# A nanobody against sirohydrochlorin cobaltochelatase

The target is a betaproteobacterial sirohydrochlorin cobaltochelatase, or possibly one domain of it, an enzyme that inserts cobalt into a precursor of vitamin B12. The site is a patch of β-sheet, together with the loop leading out of one strand and the helices nearby. The binder is a nanobody of 122 residues. All structures and binding effects described here are computed, and none has been measured.

Target sequence: MKGIVLFGHGARNAEWVEPFHRIRAAILARVPEVPVEMGFLELMRPTFAEAVDGLVARGVTEIVVVPVFMAAGSHVKKDLPLMAAEIMERHPQLEIAIAAAVGESPQVIDAMATYILGAAG

Starting nanobody: EVQLVESGGGVVQPGRSLRLSCAASGFTVSNFHLHWVRQAPGKGLEWIGNIEIGGNTNYNPSLKSLVTISRDDSTNTLYLQMNSLRAEDTAIYYCARSFIAFGRDPSDFNSWGKGTLVTVSS

Computed backbone of the complex, before any changes:
């Protein structure tokens, strides 16, 4: 069973969680049967580990982690793979893959360009 | 059990095209990054390219015009299309799986096929 974790850094200001809620809701509107959780590196809950543990408790065996970042920085390239490996040690039947950061997606870049041109117009 | 099985290798004449297949079992191909790697006789591993979870493809710049990687999610199969084959394309071709998008070093791949031999010869 497949699950999705939207991975974010976290922020002290709770308002920063709202874009994640909107993305999650949009995914569930399209594929309501796929569990989607948010998982944060720090400062916000659920943490990445908590999000994964919740998905595993629901019977998920394959997780795709999507970093909600403009680019793959040190957290995405370094911290996230280490955290995923540690979690997979605790859950031998679980496999976790890490997708490219959303900001590196050609489809997302194209959408941002369209929006920016409209706003500047 | 995670398995990757390559097929479609053999002897092919220079200038011809060849399509290799990699049948995956024990996991869903669309949930992972999948790679093609080759090893020419007496040479090290050469990364050919990959297809990422989101469907985006990346290629070794030296091979970009000669190869195409695709994935059929309904058959859980990865493909490598090679065009205008040359003698230097003679190699064992492997498919491999990785967990992370940014790793292109074969040492970071977590599951490998056994390989299929392609020999480009008249």
């Amino acid at each position: 069973m497949k699950g999705i974790v939207l991975f974010g850094h976290g922020a002290r200001n709770a308002e920063w969680v709202e874009p994640f809620h909107r993305i999650r809701a949009a995914i569930l509107a399209r594929v309501p049967e796929v569990p989607v959780e948010m998982g944060f590196l720090e400062l916000m809950r659920p943490t990445f580990a908590e999000a994964v543990d919740g998905l595993v408790a629901r019977g998920v065996t394959e997780i795709v982690v999507v970093p909600v970042f403009m680019a793959a920085g040190s957290h995405v390239k370094k911290d996230l793979p280490l955290m995923a490996a540690e979690i997979m040690e605790r859950h031998p039947q679980l496999e976790i893959a890490i997708a490219a950061a959303v900001g590196e997606s050609p489809q997302v870049i194209d959408a941002m360009a369209t929006y920016i041109l409209g706003a500047a117009g | 059990e995670v398995q990757l099985v390559e097929s479609g290798g053999g002897v092919v004449q220079p200038g011809r095209s060849l399509r290799l297949s990699c049948a995956a079992s024990g996991f869903t191909v669309s949930n992972f990054h999948l790679h093609w790697v080759r090893q020419a006789p007496g040479k090290g591993l050469e990364w050919i390219g990959n297809i990422e979870i989101g469907g985006n493809t990346n290629y070794n710049p030296s091979l970009k015009s000669l190869v195409t990687i695709s994935r059929d999610d309904s058959t859980n199969t990865l493909y490598l299309q090679m065009n205008s084959l040359r003698a230097e394309d003679t190699a064992i071709y492997y498919c491999a799986r990785s967990f992370i998008a940014f790793g292109r070093d074969p040492s970071d791949f977590n599951s490998w096929g056994k390989g299929t031999l392609v020999t480009v010869s008249s």

Residues are numbered sequentially along each chain, without an antibody numbering scheme. In the starting model, CDR1 lies across the target's strand residues Lys2, Glu62, Val64, Glu95 and Ala97. CDR2 reaches the target's Val64, Ala99 and Pro106, while CDR3 pairs its backbone with the target's Ile98 and extends toward the helical Lys77, Pro81 and Met88. Each round makes one mutation in the best design so far.

## CDR1 beside the target's Glu62 and Lys2

Round 1 changes the binder's Thr28 to Tyr. The threonine hydrogen-bonds to the target's Glu62 through both backbone and side chain. What this mutation does to predicted binding is weaken it greatly, and Thr28 stays. The variant has no reliable placement on the target, so there are no new contacts to read. Probably a hydroxyl at the end of a long ring cannot reach a carboxylate held so close to the backbone.

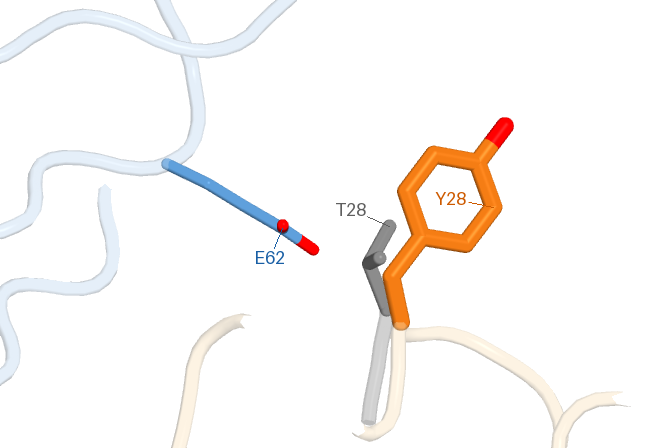
Thr28 to Tyr, laid onto the earlier design's pose, with the old side chain in gray, the new one in orange and the target's Glu62 in blue. Here and below, any dashes link polar atoms that lie close in one sampled model; the text follows the consensus of the predictions, so the two can differ.

Round 2 changes the binder's Asn31 to Ser. The asparagine hydrogen-bonds to the target's Lys2 and Glu62 and rests against Lys2 and Val64. Given this mutation, we would expect binding that is essentially unaltered, and Asn31 is retained. Serine keeps the hydrogen bonds but gives up the packing, while elsewhere the binder's Phe102 picks up the target's Ala72. This suggests that the polar contacts matter most here, and that a smaller side chain can supply them.

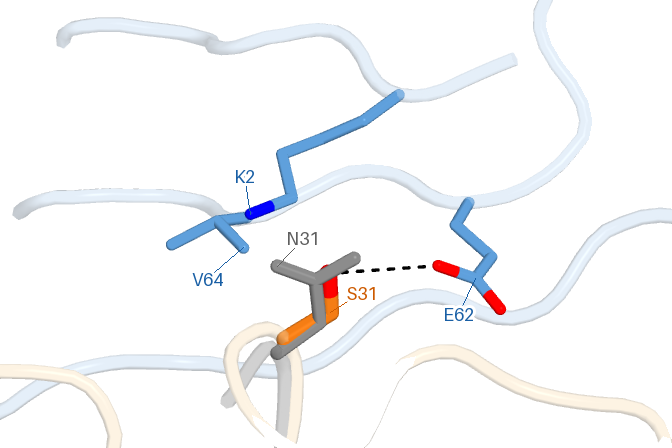
Asn31 to Ser, with the target's Lys2, Glu62 and Val64.

Round 3 takes the same Asn31 to Tyr, again facing the target's Lys2, Glu62 and Val64. The computed result is much weaker binding, so the asparagine remains. No convincing complex emerges. Since serine and asparagine both fit, the likely trouble is that the ring is too large to sit between these charged partners.

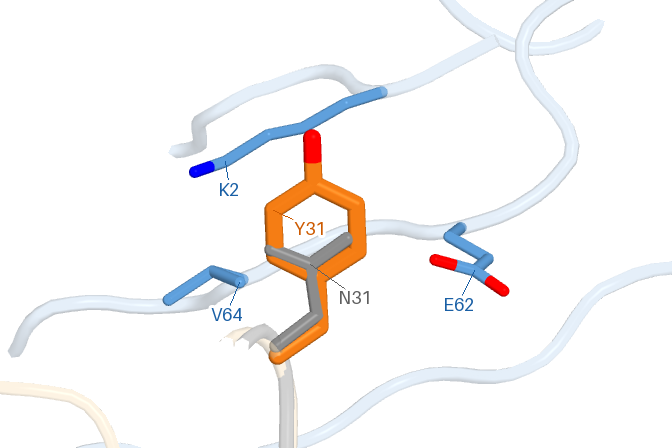
Asn31 to Tyr, laid onto the earlier design's pose, with the target's Lys2, Glu62 and Val64.

## Along the target's strand and loop, Glu95 to Ala100

Round 4 changes the binder's Ala101 to Val in CDR3. The alanine makes a backbone-to-backbone hydrogen bond with the target's Ile98 and nestles against Ala99 and Ala100. Against the best design so far, the valine variant loses heavily on predicted affinity and is dropped. Its position on the target is uncertain. Valine branches right next to the backbone, which may be awkward where the two chains run so close.

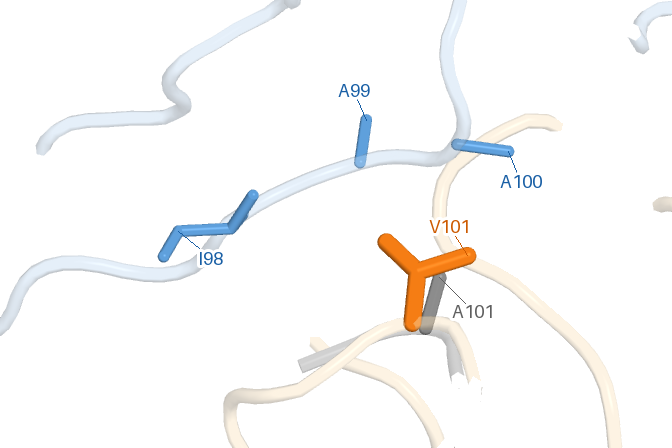
The binder's Ala101 to Val, laid onto the earlier design's pose, with the target's Ile98, Ala99 and Ala100.

Round 5 changes the binder's Arg97 to Phe. This CDR3 arginine forms a salt bridge with the target's Glu95. The variant's modelled grip on the target loosens sharply, and Arg97 stays. The prediction settles on no dependable arrangement. A neutral ring cannot form a salt bridge, so it presumably leaves the glutamate without its partner.

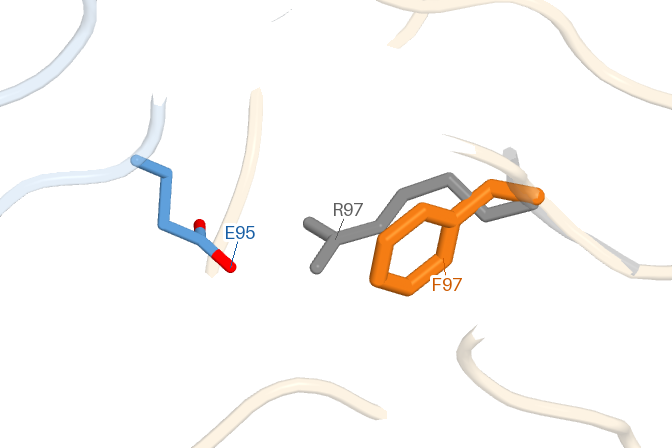
Arg97 to Phe, laid onto the earlier design's pose, with the target's Glu95.

Round 6 changes the binder's Glu52 to Arg in CDR2, where the glutamate only grazes the target's Ala100. The predicted effect is to weaken binding severely, and the mutation is set aside. There is no trustworthy bound structure, and the faint original contact does not explain so large a loss. The reversed charge or extra length might disturb the neighbouring binder loops.

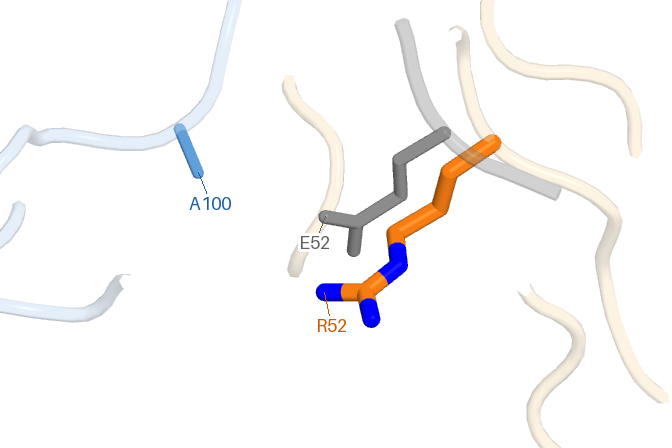
Glu52 to Arg, with the target's Ala100.

Round 7 changes the binder's Arg97 to Lys, at the salt bridge with the target's Glu95. With lysine here, binding is expected to be greatly diminished, so the arginine is kept. This variant cannot be placed with confidence either. Taken with the phenylalanine result, it suggests that positive charge alone is insufficient and that the position needs arginine's reach or its flat, hydrogen-bonding guanidinium group.

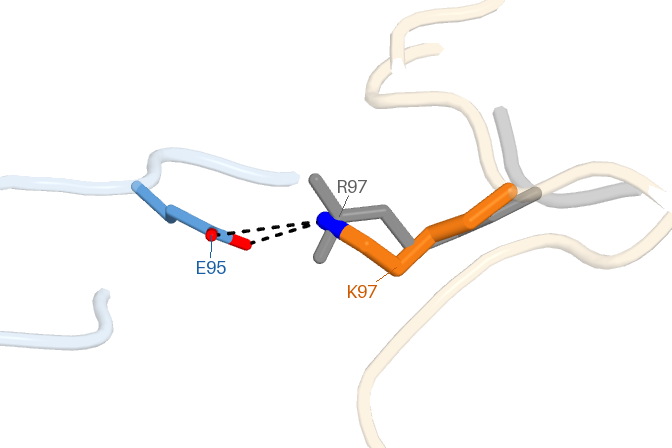
Arg97 to Lys, with the target's Glu95.

Round 8 changes the binder's Phe32 to Tyr. This CDR1 ring lies against the target's Glu62, Glu95 and Ala97. The calculation gives far weaker binding, and Phe32 stays. With no well-defined complex to inspect, we can only guess that the added hydroxyl points somewhere with too little room or no suitable partner.

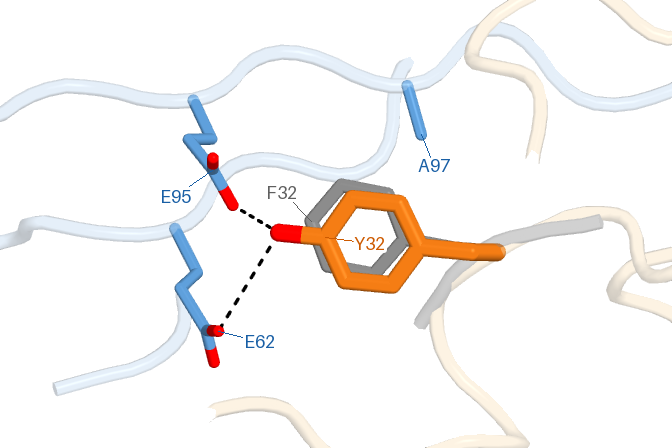
Phe32 to Tyr, with the target's Glu62, Glu95 and Ala97.

## The tip of CDR3

Round 9 changes the binder's Phe102 to Tyr. The phenylalanine leans on the target's Val76, Lys77 and Pro81. Against the best design so far, this variant wins on predicted affinity by a wide margin, and Tyr102 is carried forward.

The ring keeps Lys77 but trades Val76 and Pro81 for the target's Ala72, Ala100 and Glu104. Tyrosine also hydrogen-bonds to Glu104 and to the backbone of the target's Ala101, while the binder's own Ala101 loses its packing against the target's Ala100. The hydroxyl probably anchors the ring in a new position where polar partners are available, which could be why the same substitution behaves so differently at position 32.

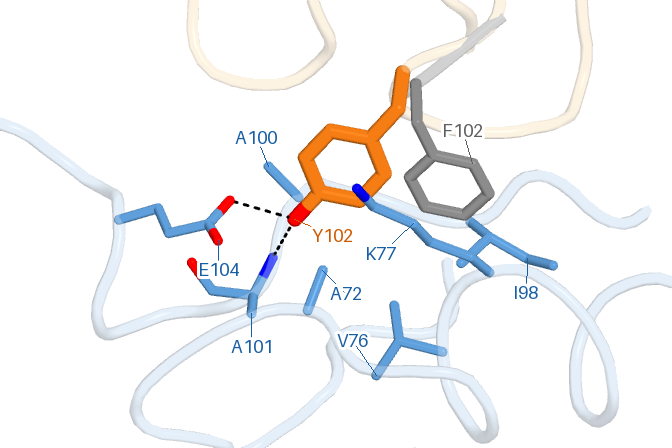
Phe102 to Tyr, with the target's Ala72, Val76, Lys77, Ile98, Ala100, Ala101 and Glu104.

Round 10 changes the binder's Ala101 to Pro. The alanine's remaining contact is its backbone hydrogen bond to the target's Ile98. The modelled grip on the target tightens, and Pro101 joins Tyr102 in the best design so far. Proline has no backbone NH to donate, and the hydrogen bond gives way to packing against the target's Ile98 and Ala99. Its ring curls back onto the backbone, so it may fit where valine's branches do not, and may also stiffen the loop. Valine was tried beside Phe102, however, so the comparison is imperfect.

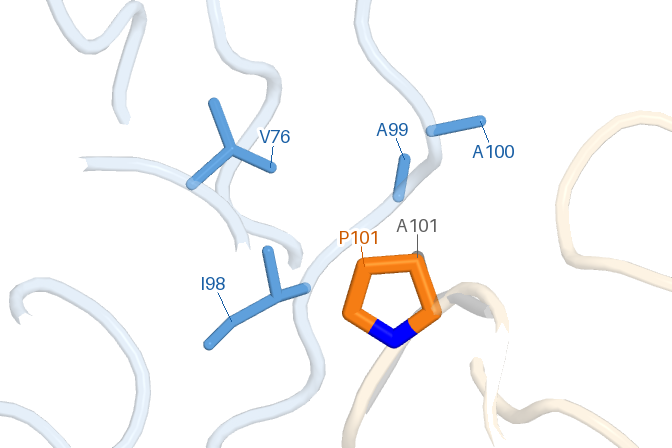
The binder's Ala101 to Pro, with the target's Val76, Ile98, Ala99 and Ala100.

## Around the target's Ala97 and Ile98

Round 11 changes the binder's Phe32 to Trp. At this stage the phenylalanine touches the target's Glu95 and Ala97. What the mutation does to computed binding is weaken it, and it is not kept. Tryptophan holds those contacts, adds the target's Ile96 and hydrogen-bonds to Glu62, but the binder's Thr28 loses its hydrogen bonds to that glutamate. The indole seems to gain its contacts at the expense of a more useful arrangement of CDR1.

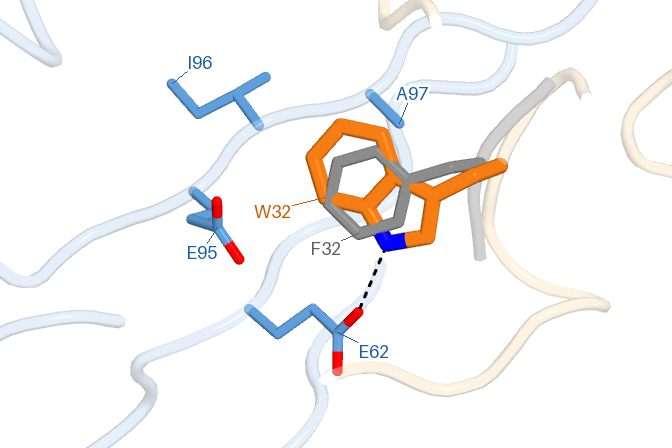
Phe32 to Trp, with the target's Glu62, Glu95, Ile96 and Ala97.

Round 12 changes the binder's Pro101 to Met, replacing the ring that sits against the target's Ile98 and Ala99. Given methionine, we would expect much diminished binding, and the proline stays. No credible binding mode is found. A long, flexible side chain probably crowds this close approach and gives up proline's restraint, consistent with a position that accommodates alanine and proline but not valine.

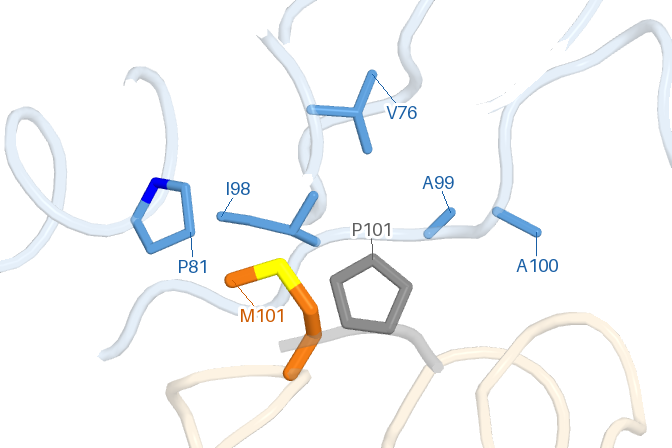
Pro101 to Met, with the target's Val76, Pro81, Ile98, Ala99 and Ala100.

Round 13 changes the binder's Ile53 to Met in CDR2. The isoleucine covers a hydrophobic patch formed by the target's Val64, Ala97 and Ala99. Binding is computed to be far weaker, so Ile53 remains. Methionine touches the same patch and adds Ile98, while packing is lost between the binder's Asn31 and the target's Lys2, and between the binder's Phe99 and the target's Ala97. The longer chain may nudge the neighbouring loops out of place, though these modest changes hardly account for the size of the loss.

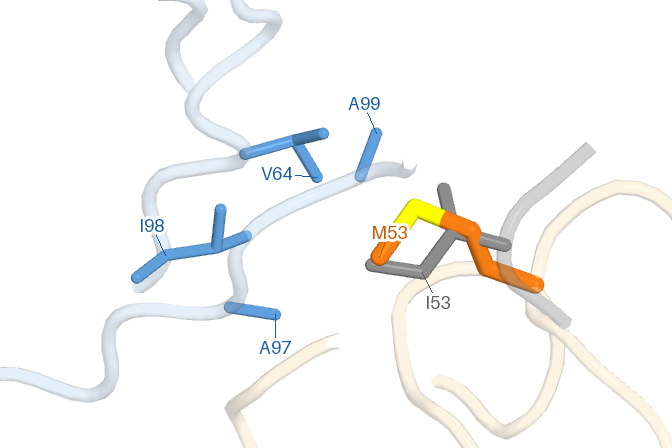
Ile53 to Met, with the target's Val64, Ala97, Ile98 and Ala99.

## The base of CDR3 and the adjoining CDR1

Round 14 changes the binder's Asn110 to Ser. This CDR3 asparagine has no persistent contact with the target. Compared with the best design so far, the serine variant wins on predicted affinity, and Ser110 is carried forward. Serine makes no lasting contact either. Elsewhere the binder's Phe32 regains the target's Glu62, and the binder's Phe99 packs against the target's Glu95 in place of Ala97 and Ile98. The benefit is probably indirect, perhaps through the way CDR3 is seated.

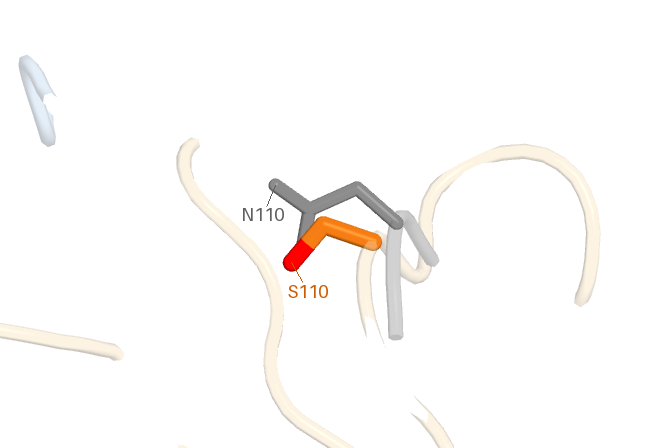
Asn110 to Ser, with no target residue close enough to be drawn.

Round 15 changes the binder's Phe32 to Leu, with the ring now lying against the target's Glu62, Glu95 and Ala97. The variant's predicted grip loosens greatly, and Phe32 is retained. Leucine only brushes Glu95 and Ala97. The binder's Phe99 recovers the target's Ala97, but Thr28 again loses its hydrogen bonds to the target's Glu62. Alongside tyrosine and tryptophan, this suggests that the exact shape of a phenyl ring both fills the space and keeps CDR1 in register.

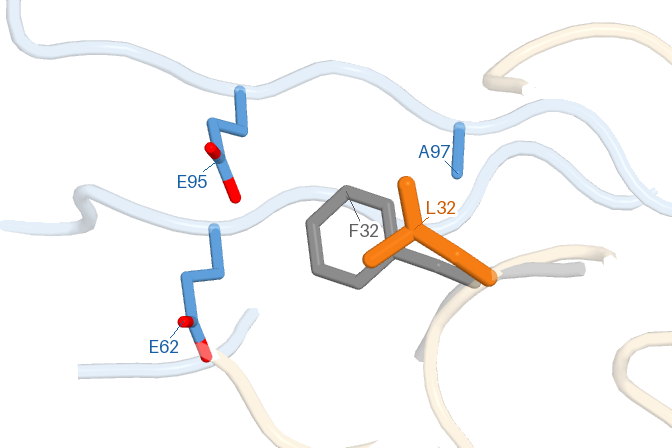
Phe32 to Leu, with the target's Glu62, Glu95 and Ala97.

## The interface as a whole

The best design overall carries Ala101 to Pro, Phe102 to Tyr and Asn110 to Ser. It is predicted to bind far better than the starting nanobody, and its interface is modelled with confidence.

Final nanobody: EVQLVESGGGVVQPGRSLRLSCAASGFTVSNFHLHWVRQAPGKGLEWIGNIEIGGNTNYNPSLKSLVTISRDDSTNTLYLQMNSLRAEDTAIYYCARSFIPYGRDPSDFSSWGKGTLVTVSS

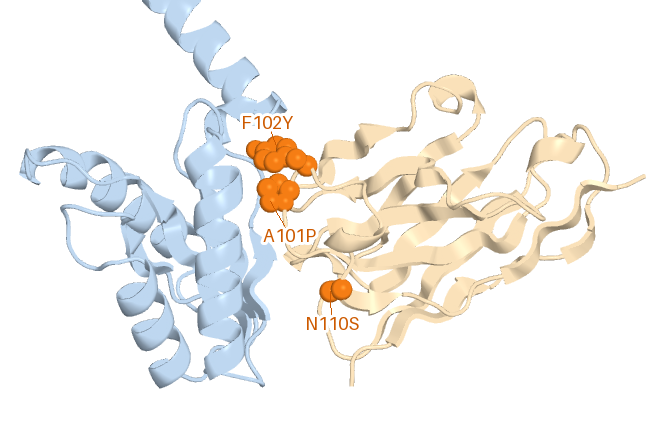
The whole final complex, with the target in pale blue, the binder in pale orange and the side chains that differ from the start as orange spheres.

The predictions favor a binder that lies closely along the target's strand around Ile98, whose backbone hydrogen-bonds to the binder's His33 and Phe99. The binder's Phe99, Ile100 and Asn56 also meet the target's Met88, Pro81 and Pro106, respectively, though none of these binder positions is varied here.

On the charged side of the site, the predictions favor short polar residues facing the target's Glu62 and Lys2: threonine at binder position 28, and asparagine or serine at 31. They prefer arginine at 97 for the target's Glu95, phenylalanine at 32 between the glutamates, and isoleucine at 53 over the hydrophobic patch. In CDR3 they favor a compact proline at 101, a tyrosine at 102 that can hydrogen-bond to the target's Glu104 and Ala101 backbone, and serine over asparagine at 110, away from the contact surface.

They disfavor tyrosine at 28 or 31, branched or long side chains at 101, and arginine at 52. They also warn against trusting conservative swaps where the fit appears close, since lysine at 97, methionine at 53, and tyrosine, tryptophan or leucine at 32 all weaken predicted binding.